Student: What is the target?

Tutor: A Bacteroidota protein containing an RNA polymerase sigma-70 region 2 domain. The site is mostly helical, mixing aromatic and basic side chains.

Student: The target sequence is: MSYNSRYHHTAVQLQEEHLIIEAAKADPNNFAPLYDKYYKQIFGYLYQRMEDKDTAFDLTSQVFLKALTNLSKYEFKGVPFASWLYRIAHSELMQLFREQKINVVSMRILAT

The starting antibody Fv is: VH: EVQLVESGGGLVQPGGSLRLSCAASGFTLSDNLMSWVRQAPGKGLEWVSVIYLEDGTEYADSVKGRFTISRHNSKNTLYLQMNSLRAEDTAVYYCARDTKKGLVWGQGTTVTVSS VL: DIVMTQSPSFLSASVGDRVTITCRASQGIDDFLAWYQQKPGKAPKLLIYAASRLESGVPSRFSGSGSGTEFTLTISSLQPEDFATYYCQQEYELFPPTFGQGTKLEIK

Modelled complex:
């Protein structure tokens, strides 16, 4: 059995997700289908890069909060919604690494 | 040990089709962002496509509508279906795992598109 | 997209030389930069990540430095196995991953 068709978005699938996104822009209560669809994979992406499950849960929550509060800024112009979410997740992860690096540098300066 | 082994490259005429495979071992492929990256003879590295963990794909503009990235989870194998091939698609195609340190590369498979 | 520009594109050097390769980003990318080594007929191999951190198994003669927009890969004493092409890659934006055009290091 091939997974080719399962991971290739059709024009119909993209149109239906687009309608859900537009409904969620008008009313945040309509965001739940997007959250349910993408939560597990965003968590998996972040957990793969974290050593701490609780931190990955916190970052995942922050990703979806940021996605919801900035949803009006999302425009489908060649950037699928999944790609936008992964970019938000990546940005949150990079911010965390920057904060952790600052703390590590401070500890090393004090110890030397 | 983590390994990525590409196969399915070969000689094909313009307008033809080819399917590339990437067998993964040492990790679960569906838990990772996986990409195809290509390198034309004597040229640099060019990203081609990514598949996300459960859903969604993204393509470089140069291959949109012609190439399809996919995977088979029980086989732990990534695929690239290449249709309507052009001379400029001639390259070594690498499978790559996106990690927090950077990309982990397979050995590559060569695609030659020539009349 | 973040454009990565390497210099020089080509470098001729002798065994034992100190070699420096530069990578410039079109915008600030903090220290989210990787360096790869590629030998003819082989896949790229990760050398440096986070601008300055050596990947496991990479000889200590390799070092990386820089942040923001300017980055340097240095080989302190060139060995015969170091003749290869070197690429930088930004890790700041997820997609598309963008690479420098490469620096080919050849024996003099």

Tutor: HC and LC mark its heavy and light chains, each numbered sequentially; residues without a prefix are the target's. All structures and binding changes here are computed, not measured. Each mutant is compared with the template, the best design so far.

Student: Do HC G56N and HC E58Y bring about stronger binding than the starting template?

Tutor: No, predicted binding weakens greatly, and no reliable pose emerges. In CDR-H2, HC E58 hydrogen-bonds to S83 and forms a salt bridge with R87, which tyrosine cannot do. HC G56 has no steady contact, so its part is unclear.

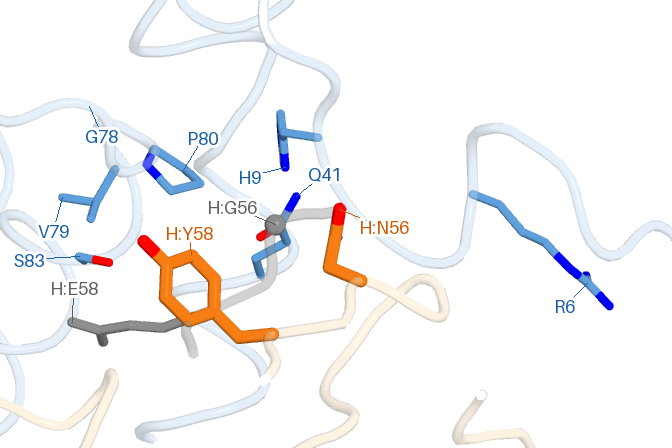
HC E58Y and HC G56N near Q41, P80 and S83, with old side chains gray, new ones orange and target residues blue. Each close-up shows one of several predicted models, with close polar atoms joined by dashes; a bond that most other predictions lack is treated as absent in the text.

Student: Is complex formation favoured or disfavoured by HC L33S with LC E93I?

Tutor: Strongly disfavoured in the prediction, with no dependable pose. HC L33, in CDR-H1, rests against Y45 and Y86, and small, polar serine probably covers those rings poorly. LC E93 only grazes H90.

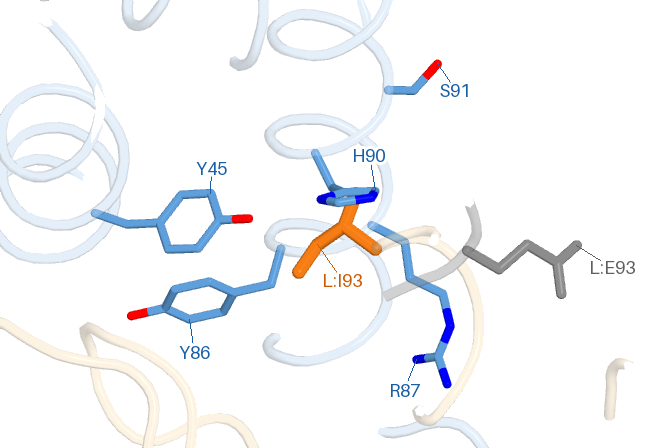
LC E93I near R87 and H90, overlaid on the template's pose.

Student: Tell me whether LC E91R and LC F95L leave binding better or worse.

Tutor: Better, as modelled, so this becomes the template. In CDR-L3, LC R91 keeps the backbone hydrogen bond to H90, though it brings positive charge near R49. LC L95 packs against R87, replacing a backbone hydrogen bond, and HC L33 loses Y86. These contacts don't readily explain the gain.

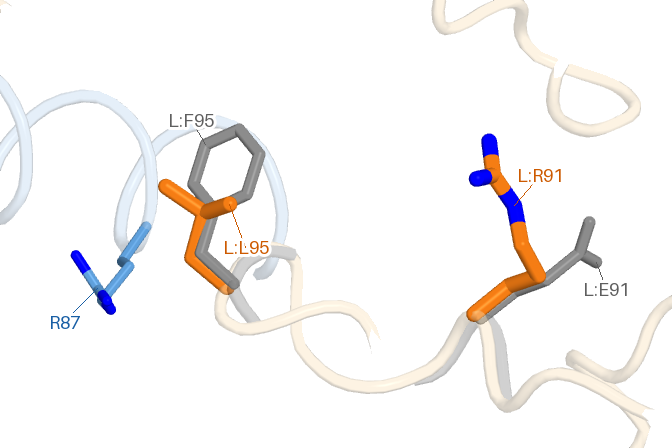
LC E91R and LC F95L, shown with R87.

Student: What is your best estimate for HC Y52G with LC L94I: stronger, weaker or preserved binding?

Tutor: Much weaker, by this estimate, and the pose is uncertain. HC Y52 lies against S83 and Y86, and LC L94 against Y86 and H90. Glycine removes a whole ring and isoleucine branches closer to the backbone, so both may disturb the packing around Y86.

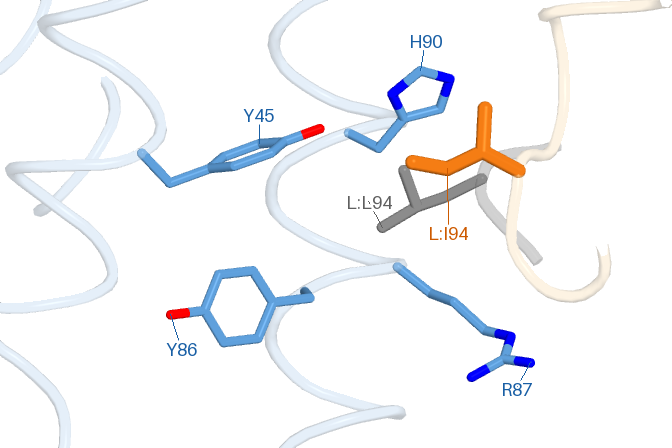
LC L94I near Y86 and H90, overlaid on the template's pose.

Student: Do LC L94Y and LC L95K weaken or strengthen the grip?

Tutor: They are predicted to weaken it. LC Y94 keeps H90 but loses Y86, while LC K95 packs against R87, where like charges probably repel. The pose shifts, and despite new hydrogen bonds elsewhere, HC Y52 and HC E58 lose interactions with S83.

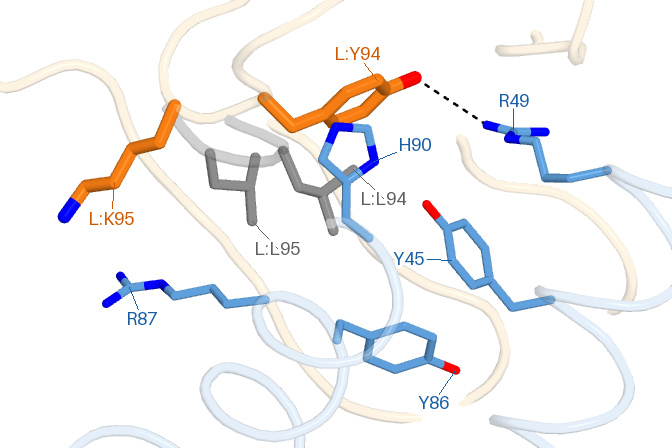
LC L94Y and LC L95K near Y86, R87 and H90.

Student: Is it true that HC L33Y and HC G56Y leave binding unaffected?

Tutor: No, computed binding drops sharply, without a trustworthy pose. HC L33 touches Y45, and HC G56 just brushes A82. Either place may lack room for a tyrosine ring.

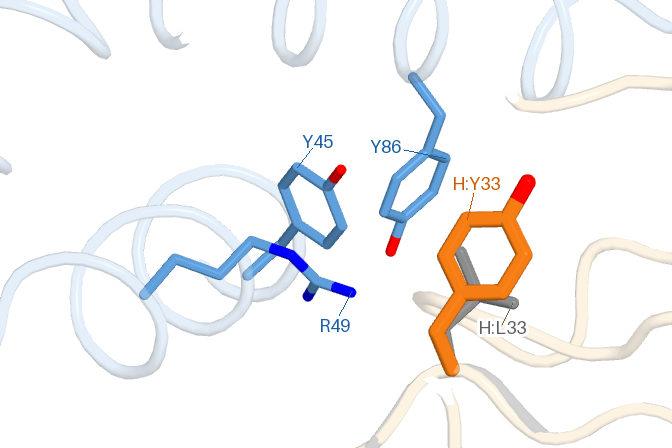
HC L33Y near Y45, R49 and Y86, overlaid on the template's pose.

Student: Do HC D31A and LC L95I give stronger binding than the template?

Tutor: Yes, stronger binding is predicted, and both carry forward. HC A31 keeps the hydrogen bond to Q48, which uses the backbone, and LC I95 still packs against R87. Elsewhere, HC D55 gains packing and a hydrogen bond with Q41, and HC T57 bonds through its backbone to S83. That may outweigh lost hydrogen bonds from HC L53 to Y86 and HC E58 to S83, and lost packing between LC L94 and Y86.

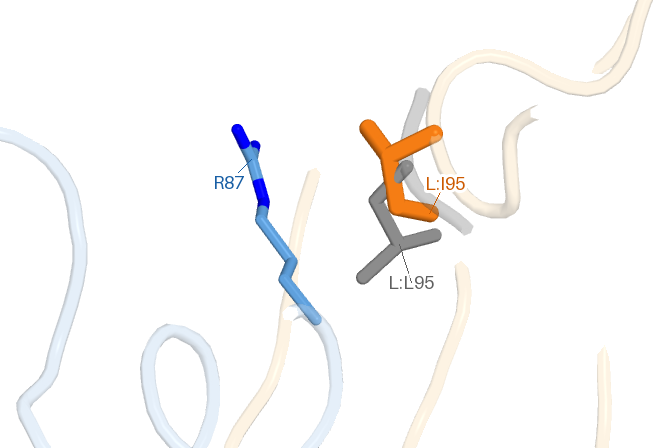
LC L95I beside R87.

Student: Is the complex favoured or disfavoured by LC D31S with LC I95L?

Tutor: Disfavoured, by the prediction. In CDR-L1, LC D31 forms a salt bridge with K101, which neutral serine hardly reaches. LC L95 keeps R87, and the three interactions just lost return, but HC D55 gives up contacts with Y38 and Q41.

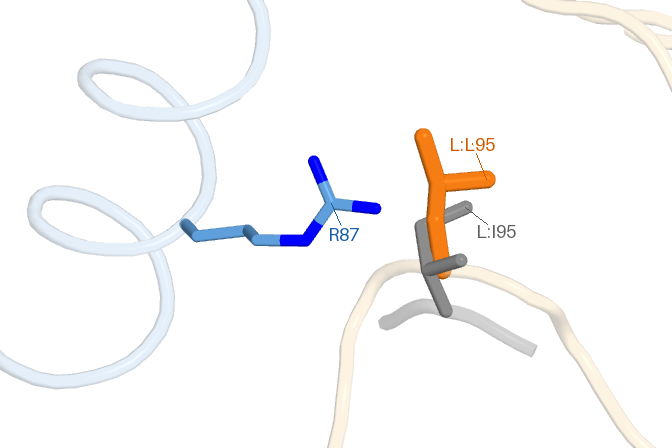
LC I95L beside R87.

Student: Tell me whether HC Y52D with HC D55P binds better or worse.

Tutor: Far worse in the model, which finds no convincing pose. Aspartate cannot replace the ring of HC Y52 against S83 and Y86. Proline removes HC D55's salt bridge with R6 and side-chain hydrogen bond to Q41, and may distort the loop.

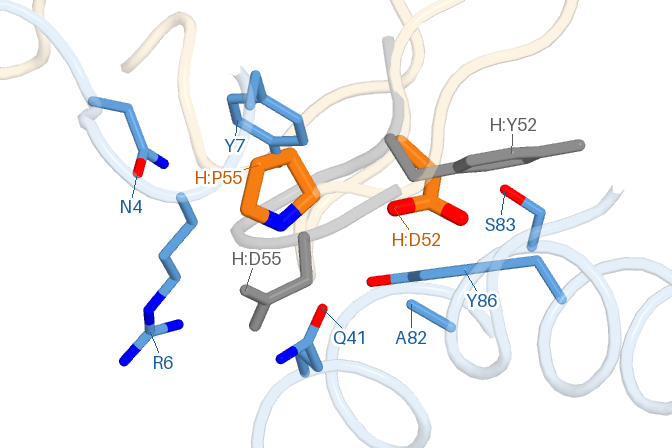
HC D55P and HC Y52D near R6, Q41 and Y86, overlaid on the template's pose.

Student: By your estimate, do HC L29I and LC I95L strengthen, weaken or preserve binding?

Tutor: They weaken it, by this estimate. Neither side chain at HC 29 steadily touches the target. LC L95 packs against R87, but HC D55 again loses contacts with Y38 and Q41. That recurrence suggests isoleucine at LC 95 supports a better seating of CDR-H2, though no mutant isolates it.

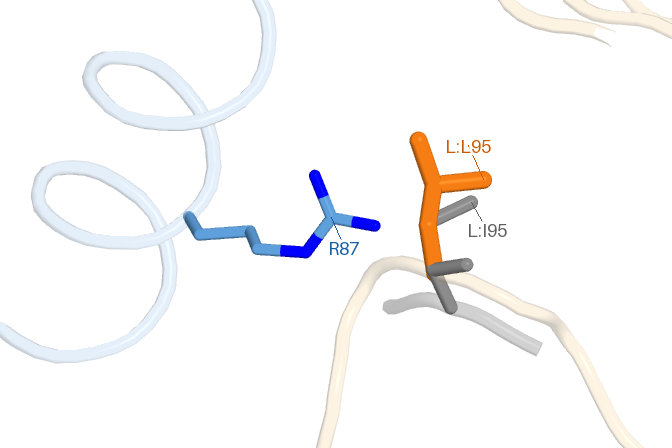
LC I95L shown with R87.

Student: Is the grip weakened or strengthened by HC N32D and HC L53F?

Tutor: Greatly weakened, according to the prediction. HC N32 hydrogen-bonds to Q48, which aspartate scarcely touches. HC L53 fits against G44, Y45 and Y86; phenylalanine trades G44 for Q41 and I42. The pose shifts, perhaps to accommodate the ring, costing the hydrogen bonds from HC A31 to Q48 and HC D55 to Q41.

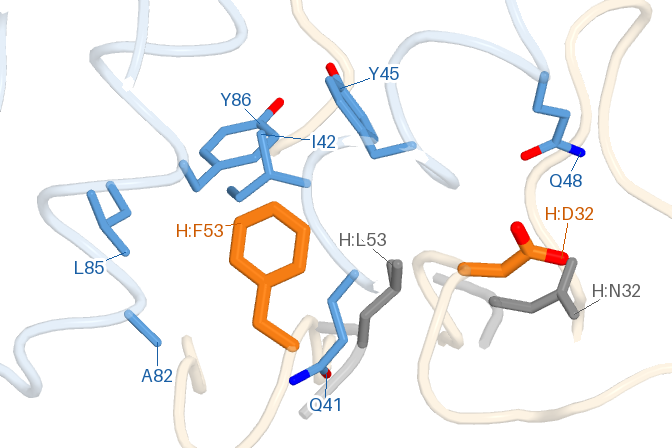
HC L53F and HC N32D near Y45, Q48 and Y86, with the template overlaid on the new pose.

Student: Is it true that HC Y52Q and HC K100E make no difference to binding?

Tutor: No, modelled binding falls steeply and the pose changes. HC Q52 only skims Q41, A82 and Y86, where tyrosine packs on S83 and Y86. In CDR-H3, HC K100 lies against R49 and pairs with E51; glutamate loses both and meets F97 instead. The charge reversal plausibly repels E51.

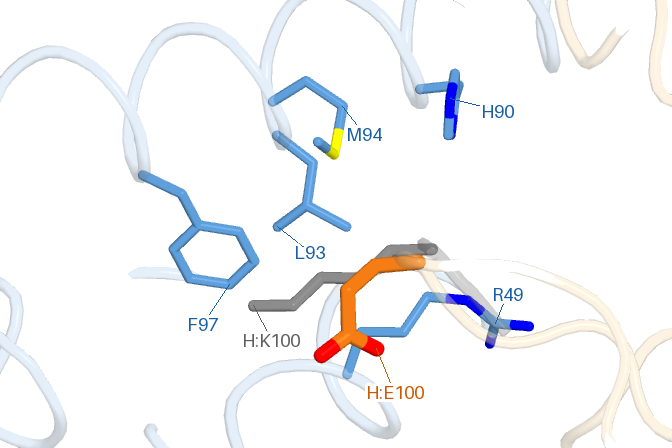
HC K100E near R49 and F97, with the template overlaid on the new pose.

Student: Do HC G56Y and LC L94Y produce stronger binding?

Tutor: No, predicted binding is far weaker, with no settled pose. In this template, HC G56 makes a backbone hydrogen bond to Y7, and LC L94 packs against H90. Every replacement of that glycine accompanies a large loss, suggesting the loop needs its smallness or flexibility.

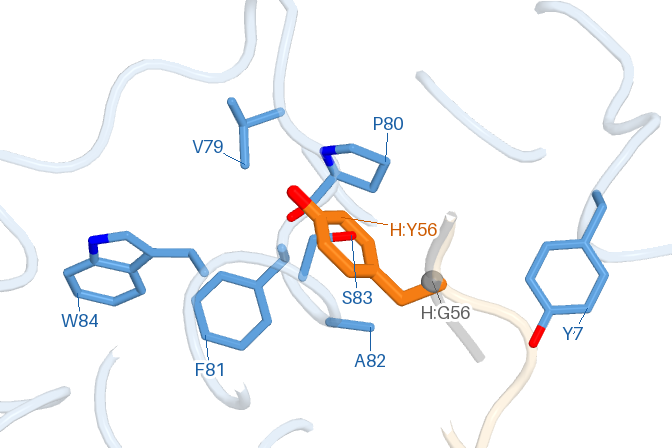
HC G56Y near Y7, A82 and S83, overlaid on the template's pose.

Student: Do HC L33W and HC D98N favour or disfavour the complex?

Tutor: They heavily disfavour it in the prediction, leaving the pose unresolved. Neutral asparagine cannot keep HC D98's salt bridge with R49. Tryptophan replaces the leucine against Y45; with serine and tyrosine also in losing mutants, a medium aliphatic side chain seems to suit that spot.

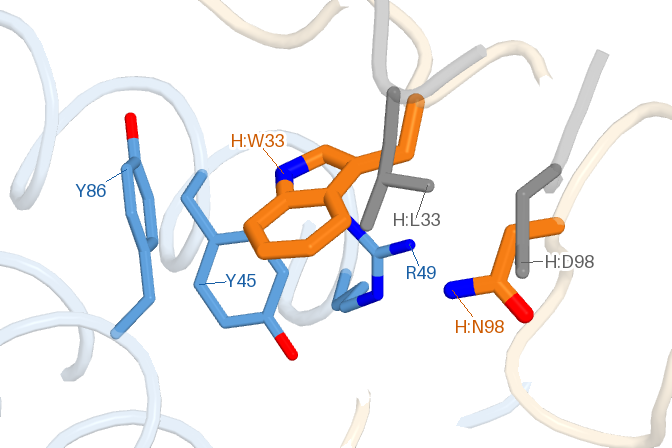
HC L33W and HC D98N near Y45, R49 and Y86.

Student: Tell me whether HC A31D and LC Y92E leave binding better or worse.

Tutor: Better, as computed, making this the template. LC E92 keeps the backbone hydrogen bond to H90 and turns tyrosine's hydrogen bond with R98 into a salt bridge. LC D30 and LC F32 gain packing against R98, and HC D55 bonds to H9. HC D31 holds Q48 through its backbone just as alanine does, so the new charge pair is the likelier, though unproven, cause.

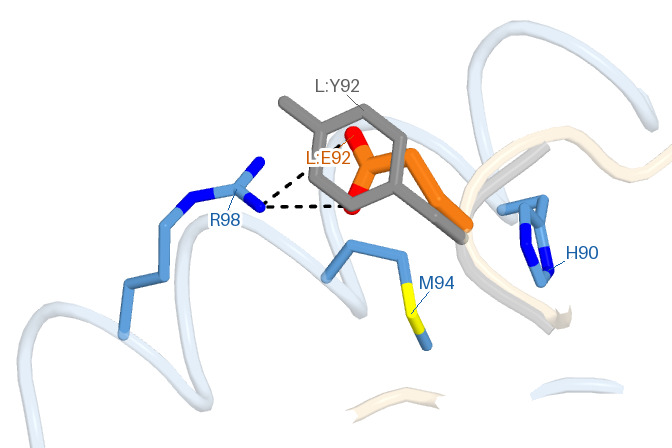
LC Y92E near H90, M94 and R98.

Student: What is your estimate for HC L53E with LC L94V: stronger, weaker or unchanged?

Tutor: Much weaker binding, by this estimate. HC E53 leaves G44, Y45 and Y86 for Q41, probably because charge suits that nonpolar patch poorly. The shorter LC V94 keeps H90 but loses Y86. Hydrogen bonds from HC D55 to Q41 and LC E92 to H90 also disappear.

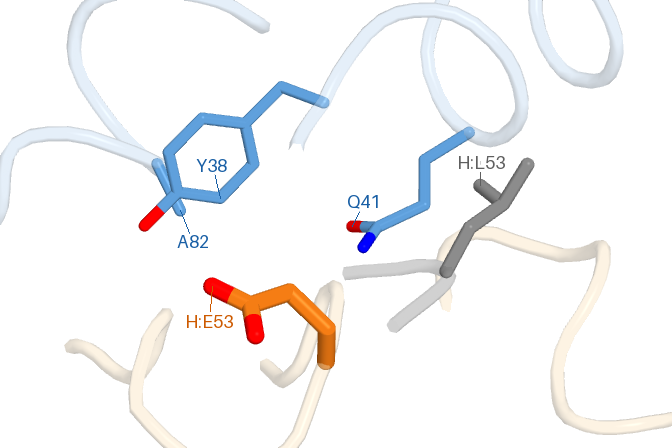
HC L53E near Y38, Q41 and A82, with the template overlaid on the new pose.

Student: Which design is best overall?

Tutor: The one carrying LC E91R, LC Y92E and LC F95I. It is predicted to bind far better than the start, with a confidently modelled interface.

Its sequence is: VH: EVQLVESGGGLVQPGGSLRLSCAASGFTLSDNLMSWVRQAPGKGLEWVSVIYLEDGTEYADSVKGRFTISRHNSKNTLYLQMNSLRAEDTAVYYCARDTKKGLVWGQGTTVTVSS VL: DIVMTQSPSFLSASVGDRVTITCRASQGIDDFLAWYQQKPGKAPKLLIYAASRLESGVPSRFSGSGSGTEFTLTISSLQPEDFATYYCQQREELIPPTFGQGTKLEIK

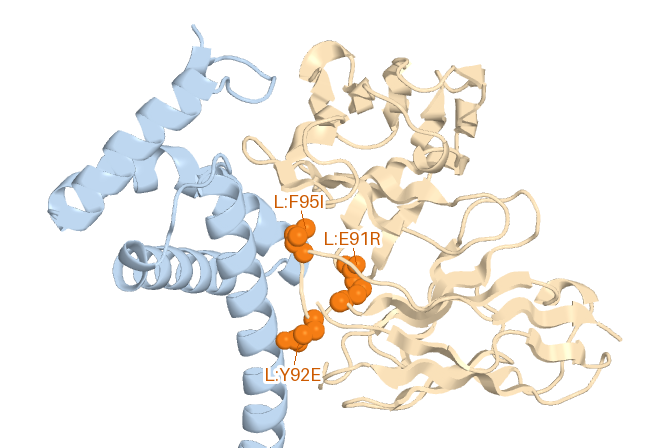
The whole final complex, target pale blue and binder pale orange, with side chains that differ from the start as orange spheres.

Student: So what does this target want from a binder?

Tutor: The predictions favour close packing surrounded by complementary charges, although paired mutations leave individual contributions uncertain. Around Y45, Y86 and H90, they favour leucines at HC 33, HC 53 and LC 94, with tyrosine at HC 52. Against R87, they prefer isoleucine at LC 95.

For charge pairs, they favour acids at HC 58 for R87, HC 98 for R49, LC 30 and LC 92 for R98, and LC 31 for K101, plus lysine at HC 100 for E51. HC D55 supplies hydrogen bonds to H9 and Q41, while the backbones of HC 31 and LC 91 and 92 hold Q48 and H90.

They argue against resizing or reshaping the central leucines, removing the ring of HC Y52, replacing HC G56, breaking those salt bridges or putting lysine against R87.